Interviewer: How does a binder hold on to helices where greasy side chains lie among charged ones? That is the problem at this site on a TetR-family transcriptional regulator from Bacillaceae.

The target sequence is: MRGEDKRELILKSAIKVISEKGISNFSISNICEIANISKGGFMYHFPSKEALLQSLHEFIIKFVKDLVDEELKVRNSYTEAYIYASYTVSKSEEIKAYTSLLNYETEAKELLAVWNNFYIEVLNNLSQELSPEWVSFVDIMVEGLWMKGAYYNDHNLMPAIELLTKLIKMKE

The starting 83-residue minibinder is: AYVFSFFHFQMLAFRLVDLLAEANNAFDDGDDREERREDLRRRMDRFLKLLDYLEKNSSKSKNSRTVRLFRVFREIFRLLLRA

The two are predicted to dock like this:
Amino acid sequence: MRGEDKRELILKSAIKVISEKGISNFSISNICEIANISKGGFMYHFPSKEALLQSLHEFIIKFVKDLVDEELKVRNSYTEAYIYASYTVSKSEEIKAYTSLLNYETEAKELLAVWNNFYIEVLNNLSQELSPEWVSFVDIMVEGLWMKGAYYNDHNLMPAIELLTKLIKMKE
Amino acid sequence: AYVFSFFHFQMLAFRLVDLLAEANNAFDDGDDREERREDLRRRMDRFLKLLDYLEKNSSKSKNSRTVRLFRVFREIFRLLLRA
Repeated sequence: MRGEDKRELILKSAIKVISEKGISNFSISNICEIANISKGGFMYHFPSKEALLQSLHEFIIKFVKDLVDEELKVRNSYTEAYIYASYTVSKSEEIKAYTSLLNYETEAKELLAVWNNFYIEVLNNLSQELSPEWVSFVDIMVEGLWMKGAYYNDHNLMPAIELLTKLIKMKE
Repeated sequence: AYVFSFFHFQMLAFRLVDLLAEANNAFDDGDDREERREDLRRRMDRFLKLLDYLEKNSSKSKNSRTVRLFRVFREIFRLLLRA
């Protein structure tokens, strides 16, 4: 198995441990068991807890970015792409892991710096299409979608997405 | 203090998603269309009162995230009721 493939397998396995077994089961042993790797193989890729946690957040951000990029192929705007990608994120194991990590980490402020950079990128892109007030509205809607998906497994969120996109078009 | 602020914001986000999902039905045709639109108006009024309460009970800046959201919700309600 290639080194990059094994690194990604470890990260995906960590997400699965957190989302399926809960944050209290977030351990090197459980990750290695699911990934079917040795602890030595794990430590080669992630030599510290901080390195693992930072990489895990970066991996989740990439998941969101990749979904936005896919939506950009078929949507008319960055705003629509971000909204529809965010609906898909709301149904993911990745968002469940993210919310659990936020509640688990005592120094979440420092680890959230990676998310702040991504958040600034999103706000800048939205601002090219929307007034500041509507940027704030999309922001809060996406947070609501992600939190409802993570905490309640609420799958009937598409009507809210459809109305949101309609409202944005009406203000034009 | 911080924990309570986070839960209030989260509750606001949940209520907003639910409101928009239900409001989408107000645009459907049907025998009770006017009744559904009036129900939507009442729900929006209650949500505005919740935002006002949260703003008044925050001792934070006038340019806080809550103030910006209050402005957007008024704009959204104006658009929804005009349709």

Designer: Its helices 1 and 3 cover the greasy patch, with salt bridges alongside. All structures and binding effects here are computed estimates, untested by experiment.

Interviewer: Each step changes the binder and is compared with the incumbent, the best design so far. What would you expect from p.Ser58Val with p.Ile76Val?

Designer: Stronger binding, probably. On helix 3, the smaller Val76 keeps the target's Trp134 and Phe137 but lets go of Leu167. Position 58, on helix 2, makes no lasting contact either way. Neither swap can be credited alone, and both carry forward.

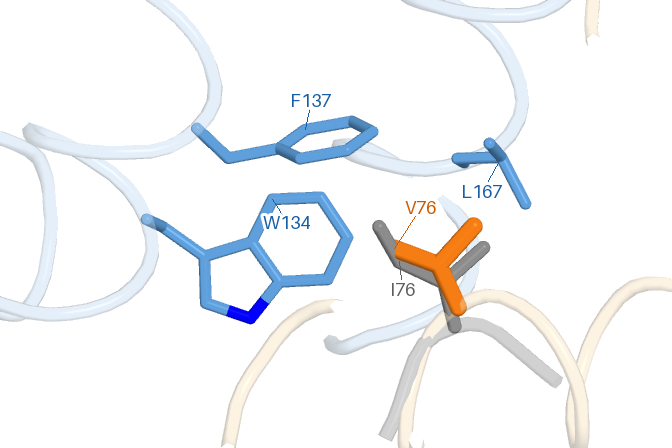
The p.Ile76Val swap beside target Trp134, Phe137 and Leu167, with the old side chain gray, the new one orange and target residues blue. In every panel, a dashed line is a polar contact in that particular model; the text goes by what most predictions agree on, which may be fewer bonds.

Interviewer: Your verdict on p.Ala23Asp: help, hindrance or neither?

Designer: A large predicted hindrance. Ala23, on helix 1, grazes the target's Leu163, and the variant has no reliable docked position. A carboxylate may be costly beside that hydrocarbon.

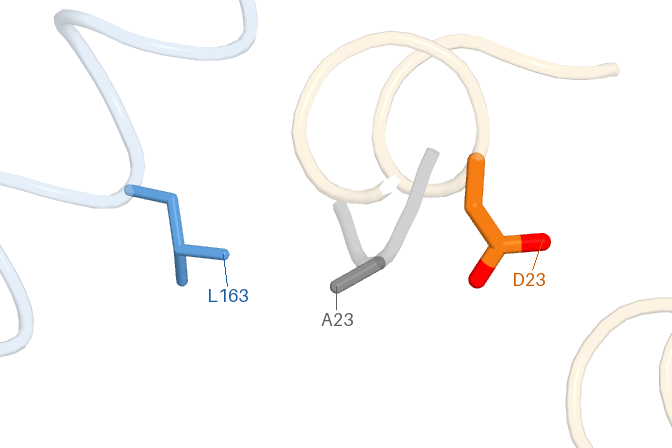
The p.Ala23Asp variant laid onto the earlier design's pose, beside target Leu163.

Interviewer: Should I expect p.Ala21Glu to leave binding intact or change it?

Designer: Change it for the worse, by prediction. Ala21 on helix 1 rests against the target's Ala160. With glutamate the binder cannot be placed confidently, perhaps because charge suits that nonpolar contact poorly.

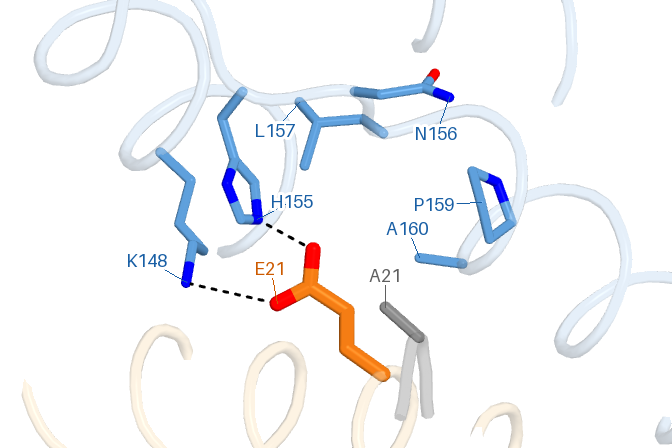
The p.Ala21Glu swap near target Lys148, Asn156, Pro159 and Ala160.

Interviewer: Tell me whether p.Arg68Glu, p.Glu75Met and p.Ala83Met together do better or worse.

Designer: Better, in the model. On helix 3, Glu68 keeps arginine's hydrogen bond to the target's Ser136 while leaving Pro132 and Glu133. Met75 reaches the target's Glu133 and Phe137 as well as Trp134. At the binder's tail, Met83 meets the target's Leu163 and Met170, where alanine had no steady partner. Added nonpolar cover may explain the gain, though no swap is isolated. All three stay.

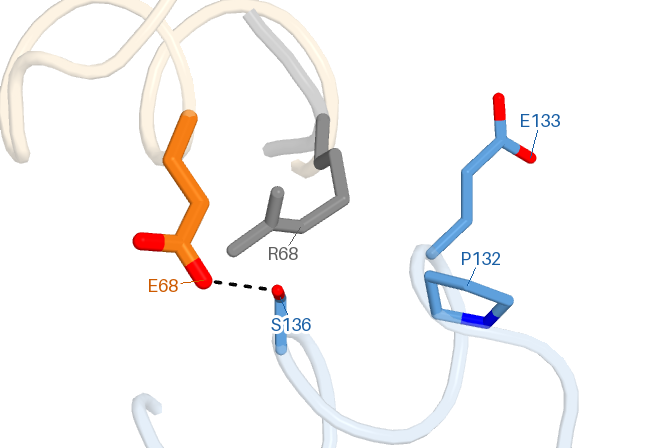
The p.Arg68Glu swap beside target Pro132, Glu133 and Ser136.

Interviewer: What would you expect from p.Leu20Ile?

Designer: Weaker binding, likely. Leu20 on helix 1 nestles among the target's Phe137, Met141, Ala160, Leu163 and Leu164. Isoleucine loses Leu164, suggesting that branching next to the backbone limits its reach.

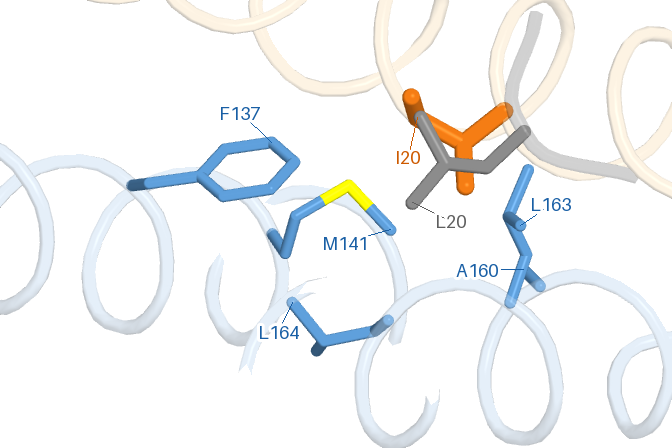
The p.Leu20Ile swap among target Phe137, Met141, Ala160, Leu163 and Leu164.

Interviewer: And your verdict on p.Asp18His with p.Glu68Leu?

Designer: A major hindrance, as computed. Asp18 on helix 1 forms a salt bridge with the target's Lys148, which histidine only brushes. Leu68 gives up the hydrogen bond to the target's Ser136 and lies against Pro132 and Glu133. Either polar loss could matter.

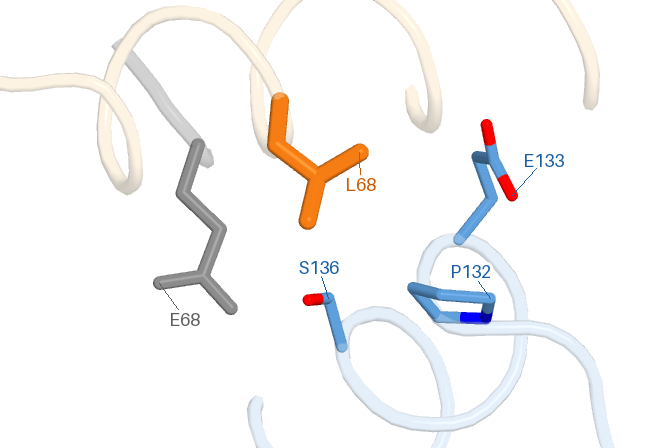
The p.Glu68Leu swap beside target Pro132, Glu133 and Ser136.

Interviewer: Does p.Leu79Pro leave binding intact?

Designer: It is predicted to make it far worse. Leu79 leans on the target's Trp134, while the variant finds no dependable pose. Proline lacks a backbone amide hydrogen and probably disrupts helix 3.

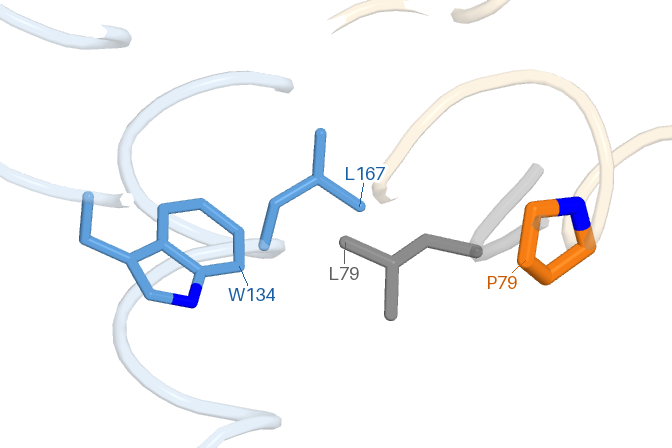
The p.Leu79Pro swap near target Trp134 and Leu167.

Interviewer: Is p.Asp18Ser better or worse than the incumbent?

Designer: Predicted worse. Serine hydrogen-bonds to the target's Lys148 but cannot pair charges with it. The salt bridge seems worth having, even though the binder's aspartate sits near the target's like-charged Asp154.

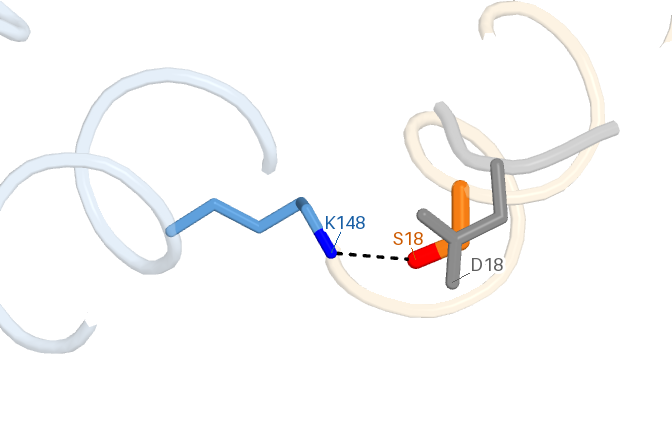
The p.Asp18Ser swap beside target Lys148.

Interviewer: What would you expect from p.Ala23Glu with p.Val76Met?

Designer: Much weaker binding, likely, with no trustworthy placement. Acid again replaces the alanine beside the target's Leu163, and a longer chain replaces the valine against its Phe137. The earlier aspartate casts suspicion on position 23, but crowding at 76 is also possible.

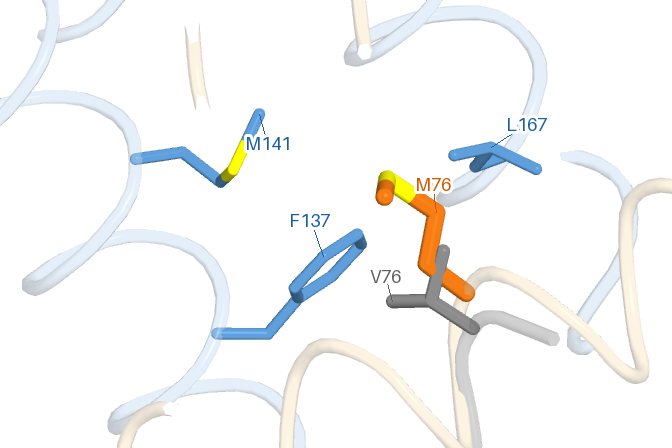
The p.Val76Met swap near target Phe137, Met141 and Leu167.

Interviewer: Is p.Ala21Trp a help or a hindrance?

Designer: Neither, by prediction, so alanine stays. Tryptophan trades the target's Ala160 for contact with Pro159 and a hydrogen bond to the Asn156 backbone. Since this bulk is tolerated, glutamate's trouble was more plausibly its charge.

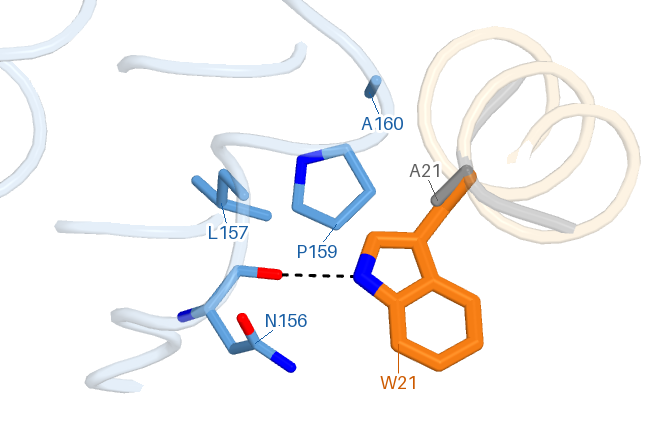
The p.Ala21Trp swap beside target Asn156, Leu157, Pro159 and Ala160.

Interviewer: Should I expect p.Ala13Leu to change binding?

Designer: Yes, for the better in the model. Ala13 on helix 1 hardly reaches the target's Ile140 and Gly144. Leucine settles against both and against Glu143, probably filling room left by glycine's missing side chain. The binder's Phe9 and Leu16 lose Ile140, but its Arg65 and Glu68 pick it up. Leu13 joins the incumbent.

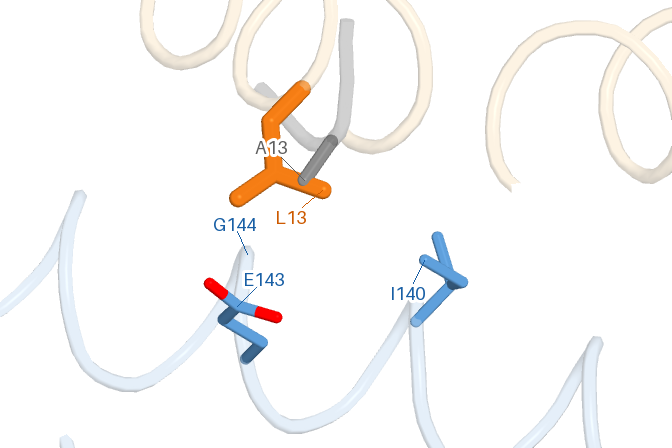
The p.Ala13Leu swap beside target Ile140, Glu143 and Gly144.

Interviewer: Tell me whether p.Leu16Met does better or worse.

Designer: Far worse, as modelled. Leu16 on helix 1 sits against the target's Met141, whereas methionine merely skims Met141 and Ile140. Leucine's branched shape may supply a snugger fit.

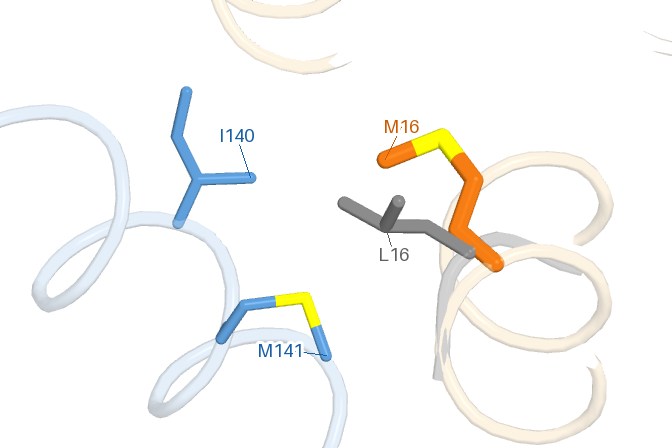
The p.Leu16Met swap beside target Ile140 and Met141.

Interviewer: What would you expect from p.Leu69Met?

Designer: Much weaker binding, probably. Both side chains touch the target's Ile140 from helix 3. Elsewhere, the binder's Leu20 loses Leu164, its Arg65 loses Ile140, and its Arg78 loses a salt bridge to Glu133. The binder may shift, but the local contact doesn't explain the drop.

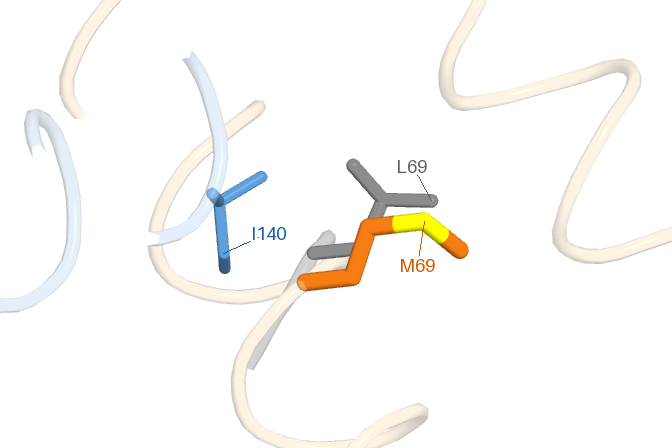
The p.Leu69Met swap beside target Ile140.

Interviewer: Your verdict on p.Leu80Phe?

Designer: A severe predicted hindrance. Leu80 on helix 3 lightly touches the target's Leu163, and phenylalanine finds no steady partner. So small a loss explains little, though the ring might disturb the binder's own packing.

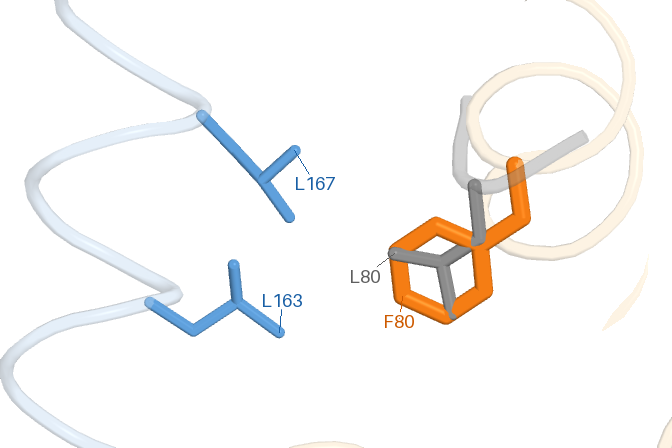
The p.Leu80Phe swap near target Leu163 and Leu167.

Interviewer: Should p.Met83Phe leave binding intact?

Designer: About intact, the model suggests. The binder's tail keeps the target's Met170 and exchanges Leu167 for Leu163, apparently an even hydrophobic trade. Methionine stays.

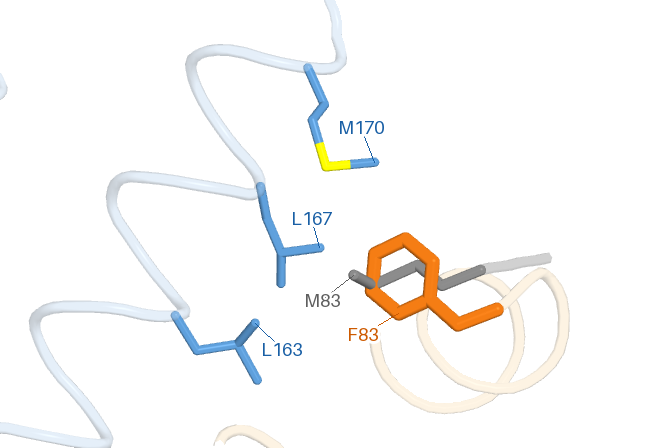
The p.Met83Phe swap near target Leu163, Leu167 and Met170.

Interviewer: Better or worse with p.Leu20Met?

Designer: Predicted better. In the incumbent, Leu20 touches the target's Phe137, Met141, Ala160 and Leu164. Methionine keeps these and adds Leu163. Its long, flexible chain seems to span this pocket better than leucine or isoleucine, and it carries forward.

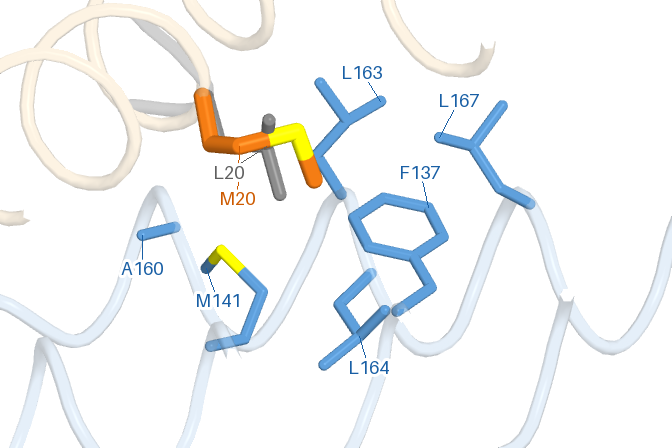
The p.Leu20Met swap among target Phe137, Met141, Ala160, Leu163, Leu164 and Leu167.

Interviewer: What would you expect from p.Asn24Gln with p.Leu69Met?

Designer: Much weaker binding, likely. Asn24 on helix 1 hydrogen-bonds to the target's Glu162 and Lys166. The longer glutamine loses both bonds while still touching Pro159 and Leu163, and Met69 scarcely reaches the target's Ile140. Met69 already fared badly alone, so glutamine's share is uncertain.

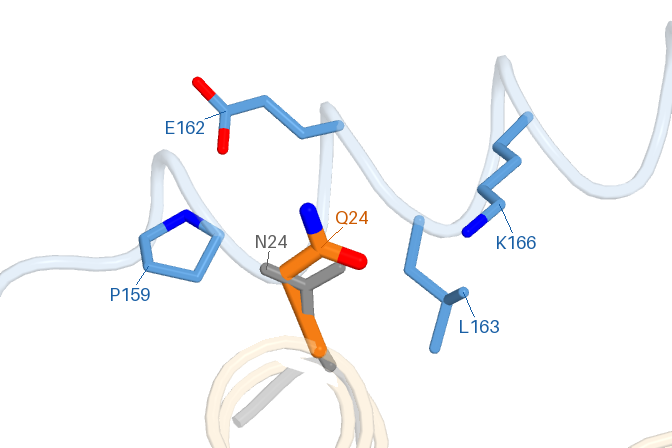
The p.Asn24Gln swap beside target Pro159, Glu162, Leu163 and Lys166.

Interviewer: Which design comes out best?

Designer: The one carrying p.Ala13Leu, p.Leu20Met, p.Ser58Val, p.Arg68Glu, p.Glu75Met, p.Ile76Val and p.Ala83Met. It is predicted to bind far better than the start, with a confidently modelled interface.

Its sequence is: AYVFSFFHFQMLLFRLVDLMAEANNAFDDGDDREERREDLRRRMDRFLKLLDYLEKNVSKSKNSRTVELFRVFRMVFRLLLRM

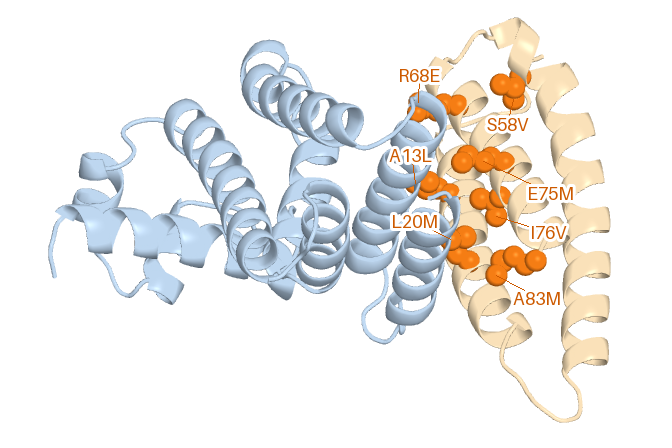
The final complex, with the target pale blue, the binder pale orange and side chains that differ from the start as orange spheres.

Interviewer: So what does this target want from a binder?

Designer: The predictions favor closely fitted nonpolar side chains. On helix 1, that means Leu13 over the target's Gly144, Leu16 against its Met141, and Met20 in the pocket between its Phe137 and Leu164. The binder's Phe14 and Val17 cover the target's Lys148. On helix 3, Leu69, Val72, Met75, Val76 and Leu79 line the target's Trp134, Phe137 and Ile140.

Around that core, they favor an acid at binder position 18 for the target's Lys148. The best model also has binder Asn24 hydrogen-bonded to Glu162 and Lys166, Glu68 to Ser136, and Arg65 and Arg78 paired with the target's acids.

They disfavor acids at binder positions 21 and 23, proline at 79, isoleucine at 20, phenylalanine at 80, and methionine at 16 or 69. Greasiness alone seems insufficient, because the shape has to suit each position.